The target was the sigma 54 modulation protein / S30EA ribosomal protein from Actinomycetes, or possibly one domain of it. Its site spanned several β-strands, nearby loops and one side of a helix, and the binder was a nanobody.

Target sequence: MLIQIGTDQAVHGDEALIRHFEVELATRLSRFSDHITRLDAHFSEETADDGQDRCCVLEARPAGRRTVAVSHHAGSVGEACRGAVHKLESVLESMYGRTDHRKGGDSIRHQDGHAGS

Starting nanobody: EVQLLESGGGEVQPGGSLRLSCAASGFTIRHYIMSWYRQAPGKQREWVSTITFRDSTHYAESVKGRFTISRDNAKNTLYLQMSSLRAEDTAVYYCAKATVFVGGYVPESNVDYWGQGTLVTVKP

Predicted starting complex, target first:
Amino acid sequence: MLIQIGTDQAVHGDEALIRHFEVELATRLSRFSDHITRLDAHFSEETADDGQDRCCVLEARPAGRRTVAVSHHAGSVGEACRGAVHKLESVLESMYGRTDHRKGGDSIRHQDGHAGS
Amino acid sequence: EVQLLESGGGEVQPGGSLRLSCAASGFTIRHYIMSWYRQAPGKQREWVSTITFRDSTHYAESVKGRFTISRDNAKNTLYLQMSSLRAEDTAVYYCAKATVFVGGYVPESNVDYWGQGTLVTVKP
Repeated sequence: MLIQIGTDQAVHGDEALIRHFEVELATRLSRFSDHITRLDAHFSEETADDGQDRCCVLEARPAGRRTVAVSHHAGSVGEACRGAVHKLESVLESMYGRTDHRKGGDSIRHQDGHAGS
Repeated sequence: EVQLLESGGGEVQPGGSLRLSCAASGFTIRHYIMSWYRQAPGKQREWVSTITFRDSTHYAESVKGRFTISRDNAKNTLYLQMSSLRAEDTAVYYCAKATVFVGGYVPESNVDYWGQGTLVTVKP
């Protein structure tokens, strides 16, 4: 799985932060790494109501399947990334059926601890 | 603040062409999932077309081959080029910023922001 990250000026010049997201995306989506040829991510700042002004966009190219794209807004880049990953995981779990989620099958049972605490 | 302002609607004869524009502000459209929807009188709003930030383009079956979605990143503007227009294309057309796209489909529940709409009327 190839991972490419683009960033807005809000995260510009922070190589440690970009590397952190590369590792985080690779780790969280590792169970799909055999199914996804390419993952593109973009982190940005946009004007939003009441401080949810960070956005993460993910586009996944599953092998032999149609493109999936998601976006998520949050008050921080980390929260935006986590929310976008959660949306993408739900779509991918639905697409590939039986992913071992400890609770039996599709993405239905990820509402408890996977999004963090 | 995010705003989406559609324009370019109007009356056209069957077989005619129109180009709709959607000027975006508050974000850069280049990096997002952008869509067109339409709502005919008395019907539910339906998905028409989507372009992703990697410029992957997708169309509803009913418009495939007749409509082309595109964007001009320098003008921060989304376009829908419509050709071979028919009476059933009469609708209010909406620009949308979407949060989820699975190829061939964007549910309305996954739209972040809507434009105000622009009316297209294809005369009988």

All structures and binding changes here were computed predictions, not laboratory observations.

At the start, the nanobody's CDR3 loop ran along a target strand, making backbone hydrogen bonds to T67, A69 and S71. CDR1 lay over the sheet and reached target E46, while CDR2 met the target's acidic D40 and E59. Each variant was made from, and compared with, the best design so far, called the parent. Mutations always refer to the nanobody.

With F27→L + F101→L, binding was expected to stay level with the parent. Either side chain at CDR1 position 27 only grazed target E46. In CDR3, L101 kept the backbone hydrogen bond to target A69, which needs no aromatic ring, although binder G103 lost its bond to target T67. The starting design remained the parent.

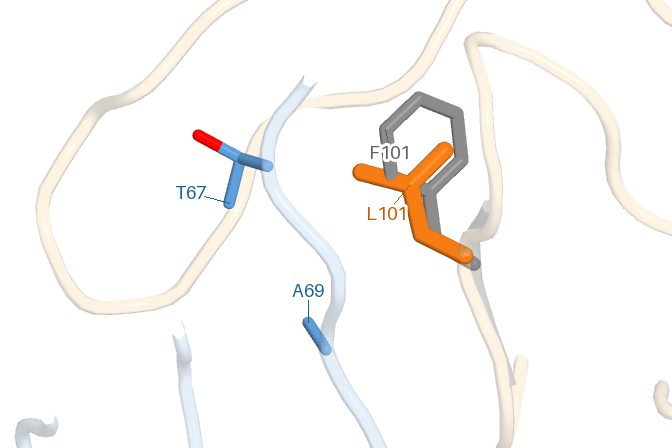
F101→L is shown near target T67 and A69, with the old side chain gray, the new one orange and target residues blue. Throughout, dashed lines are the polar contacts of just the one model drawn; only those that persist from model to model count as bonds in the text.

For R54→Q, predicted affinity was flat. In CDR2, R54 had formed a salt bridge with target D40, but sat near the target's positive R38 and R61. Glutamine gave up both the attraction and the repulsion, which may have roughly cancelled.

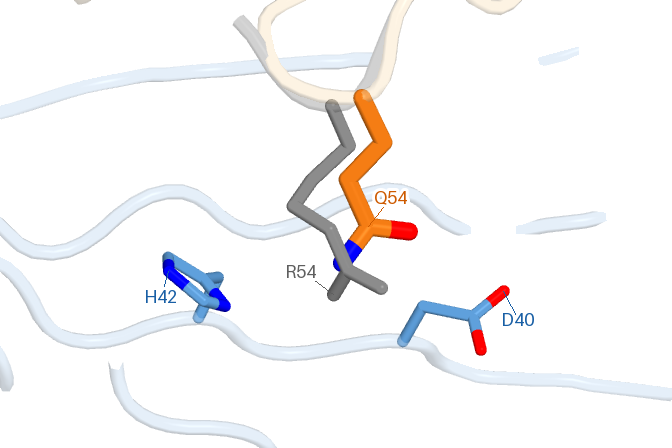
R54→Q is shown with target D40 and H42, the old binder laid onto the new pose.

Y32→W + R54→Q gave no predicted change in binding. In CDR1, Y32 had hydrogen-bonded to target S44 and E46 and rested against C55 and V57. Tryptophan leaned on target H73 instead, and Q54 only brushed the acidic pair. Apparently neither original side chain was indispensable.

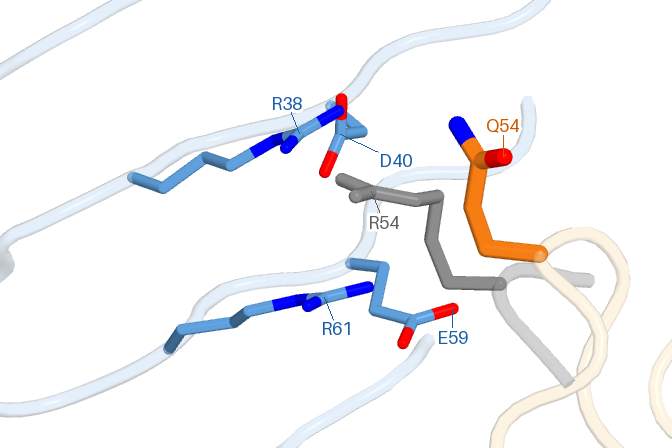
R54→Q is shown among target R38, D40, E59 and R61.

Checked in silico, F101→L alone looked like a wash. Leucine retained the backbone bond to target A69 and also packed against it, while binder G103 again lost its bond to target T67. This suggested that the main chain mattered more here than the ring.

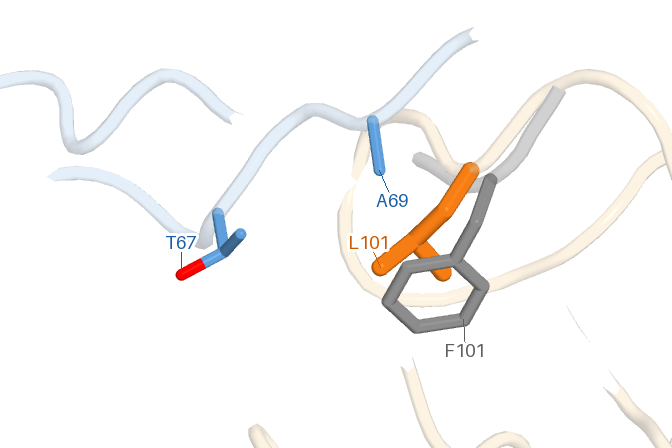
F101→L is shown beside target T67 and A69.

According to the model, T52→H + T99→Y likely diminished binding greatly. In CDR2, T52 had hydrogen-bonded to target E59, and in CDR3, T99 had paired with the backbone of target S71. The variant could not be placed reliably. Replacing small threonines with rings may have crowded the interface, but neither mutation could be blamed alone.

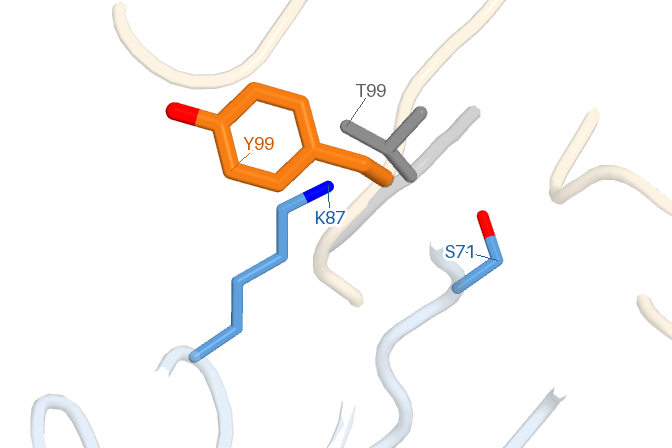
T99→Y is shown with target S71 and K87.

H31→N + V100→E was a predicted loss for binding. CDR1 position 31 traded packing against target H42 for a hydrogen bond to E46. In CDR3, V100 had sat against target V70, whereas glutamate only skimmed it and its neighbours. A charge plausibly suited this hydrophobic spot poorly, though the two mutations were not separated.

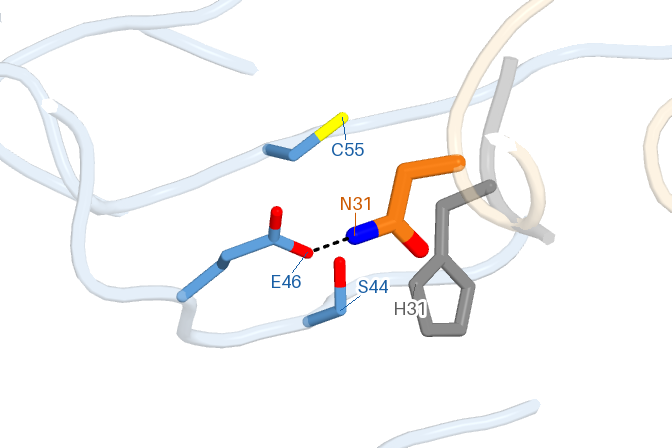
H31→N is shown with target S44, E46 and C55, the old binder laid onto the new pose.

Once F27→P + F53→Y was introduced, binding was expected to match the parent's. Proline made no lasting target contact, but F27 had made little. In CDR2, F53 had lain against target D40, V57 and E59; tyrosine kept V57 and met H42 instead of the acids. Contacts moved without an evident net benefit.

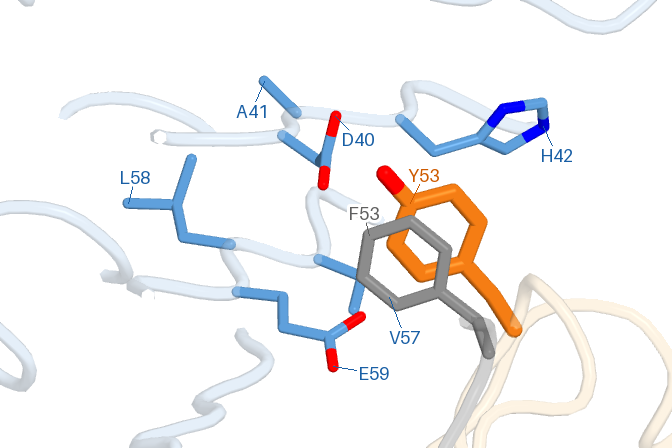
F53→Y is shown with target D40, H42, V57 and E59.

The affinity prediction for Y32→F came back flat. Removing the hydroxyl removed the hydrogen bonds to target S44 and E46, leaving the ring against target C55 and H73. Binder K97 lost its links to target E46 and H73, while binder T28 gained one to E46, perhaps compensating in part.

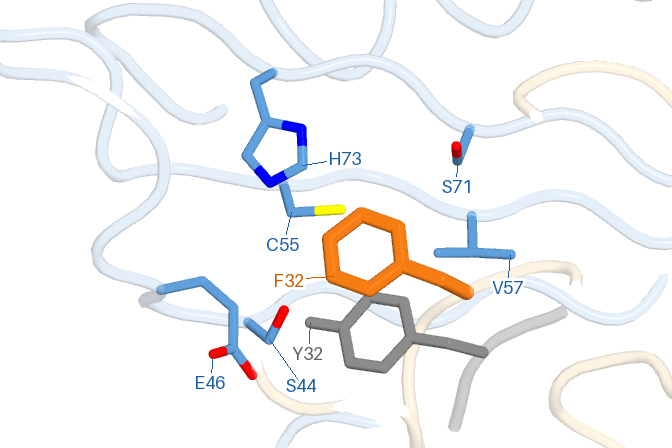
Y32→F is shown with target S44, E46, C55 and H73.

K97→S made no difference to modelled binding. The CDR3 lysine had formed a salt bridge with target E46 and a hydrogen bond with H73, while the short serine held no stable contact. The nanobody shifted and its H31 bonded to target E46, suggesting that this acid could accept different partners.

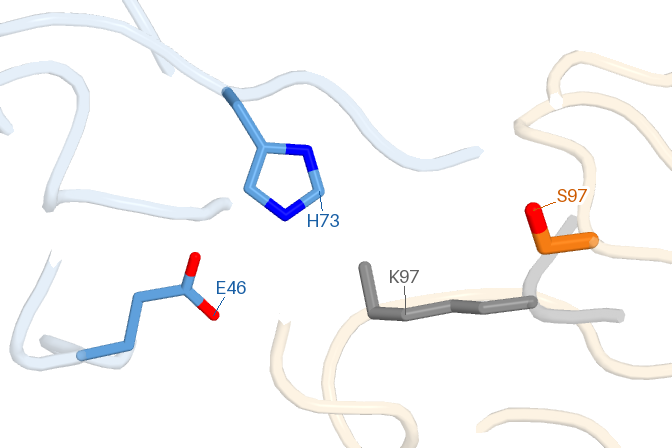
K97→S is shown with target E46 and H73.

In silico, T99→K looked like an even trade. Lysine preserved the backbone hydrogen bond to target S71, and no other contact changed. Because that bond uses only main-chain atoms, a long, flexible side chain could apparently be accommodated.

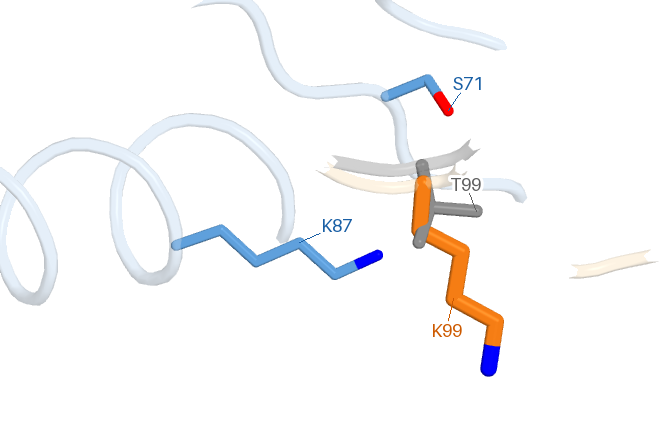
T99→K is shown with target S71 and K87.

By the model's account, R54→L likely had no effect on binding. Leucine still lay against target D40 and E59, without arginine's salt bridge or its repulsion from target R38 and R61, and the pose shifted. As with glutamine, removing the charge seemed to cost little overall.

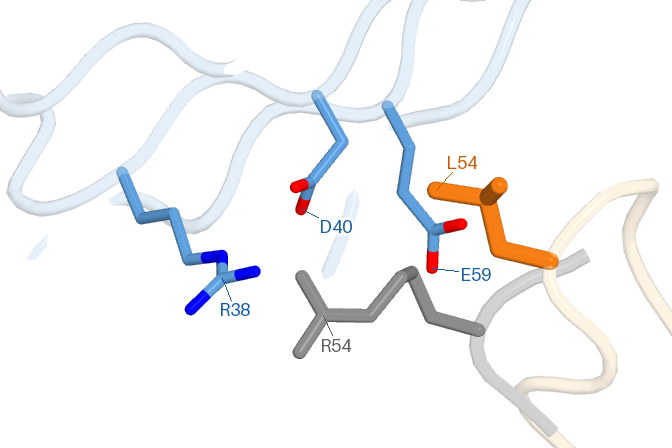
R54→L is shown with target R38, D40 and E59.

V100→F was a loss for predicted binding. Valine had fitted against target V70, but phenylalanine yielded no trustworthy pose, so there were no new contacts to interpret. Both are hydrophobic, making the ring's size or shape the probable difficulty. The parent was still the starting design.

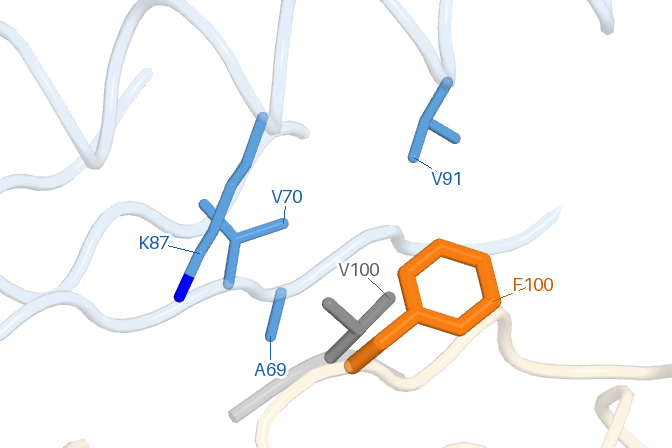
V100→F is shown with target A69, V70, K87 and V91.

With F53→M + D112→R, binding was expected to increase over the parent. Flexible methionine settled across target D40, A41, H42 and V57, with a backbone hydrogen bond to E59. In CDR3, D112 had hydrogen-bonded to target H73; arginine kept such a bond and added salt bridges to target E46 and D50. Reversing the charge beside an acidic loop made chemical sense, but the credit could not be divided. Both mutations were carried forward.

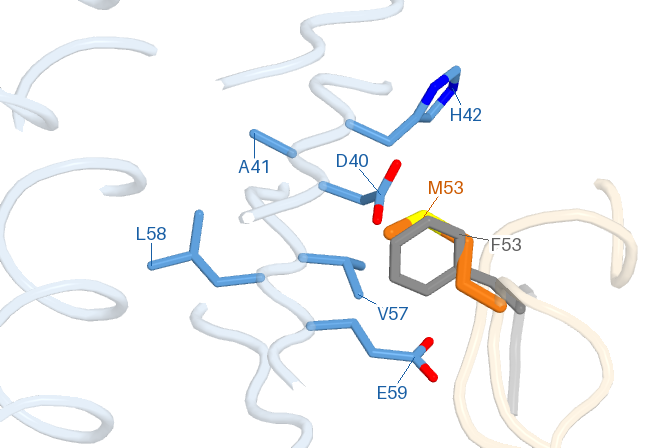
F53→M is shown with target D40, A41, H42, V57 and E59.

For V100→I, predicted affinity went up. Isoleucine rested against target V70 just as valine had, so the contacts did not explain the gain. One extra carbon may have filled the space better, without phenylalanine's bulk or glutamate's charge. This variant became the parent.

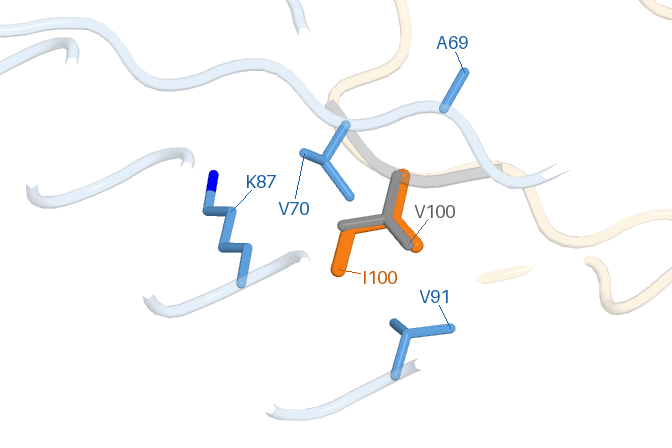
V100→I is shown with target A69, V70, K87 and V91.

I33→W + K97→H gave a worse predicted binder. In CDR1, I33 had touched target A69 and V70, but tryptophan kept only A69. Histidine exchanged lysine's links to target E46 and H73 for a hydrogen bond to S71. Since K97→S had been tolerated, the bulky tryptophan was a reasonable suspect, although that test used another residue and an earlier parent. Neither mutation was kept.

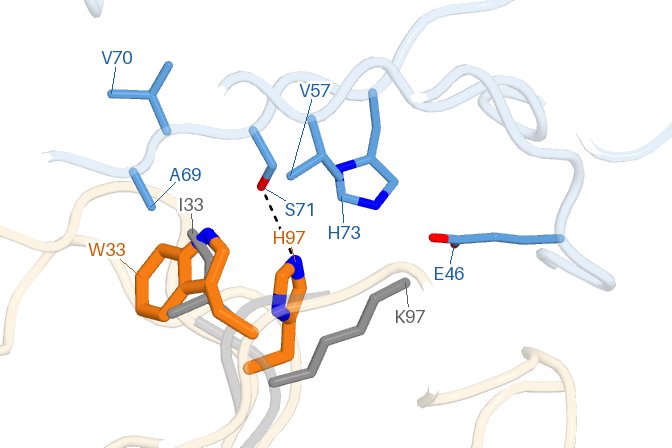
I33→W + K97→H is shown with target E46, A69, V70, S71 and H73.

Checked computationally, Y32→S + S56→N looked like an upgrade. Serine gave up tyrosine's hydrogen bond to target S44 and its packing against C55 and V57. In CDR2, S56 had scarcely reached the target, whereas the longer asparagine hydrogen-bonded to target E59 and lay against T67. Binder T52 also gained contact with target A69. The CDR2 contacts offered a plausible explanation, but neither mutation was tested alone. Both were kept.

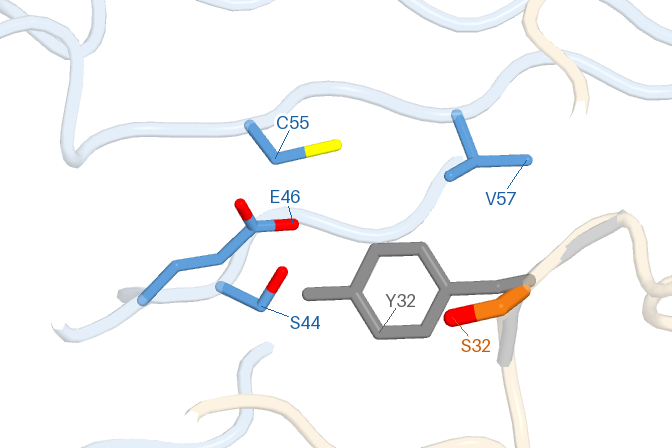
Y32→S is shown with target S44, E46, C55 and V57.

The best design overall carried Y32→S + F53→M + S56→N + V100→I + D112→R. It was predicted to bind far better than the start, with a confidently modelled interface.

Final nanobody: EVQLLESGGGEVQPGGSLRLSCAASGFTIRHSIMSWYRQAPGKQREWVSTITMRDNTHYAESVKGRFTISRDNAKNTLYLQMSSLRAEDTAVYYCAKATIFVGGYVPESNVRYWGQGTLVTVKP

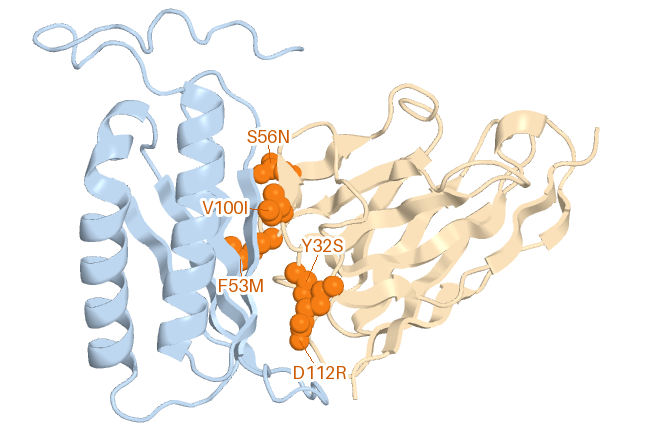
The final complex is shown with the target pale blue, the binder pale orange and side chains that differ from the start as orange spheres.

For this target, the predictions favored a CDR3 whose backbone, from positions 98 to 103, paired with target S71, A69 and T67. Beside it they favored medium-sized aliphatic side chains: binder I33 and I100 against target V70, and binder V102 against target V91. Around that core, the preferred design met the target's acids with positive charges and hydrogen-bond donors: binder R112 at target E46 and D50, and binder T52 and N56 at target E59. Binder M53 supplied flexible packing across the sheet, though it, N56 and R112 were each tested only in pairs.

Binder positions 27, 32, 54 and 101 tolerated change, as did 97 with serine and 99 with lysine. The predictions argued against phenylalanine at 100 and, with the uncertainty of paired mutations, against an acid there, rings at 52 and 99 together, and tryptophan at 33 alongside histidine at 97.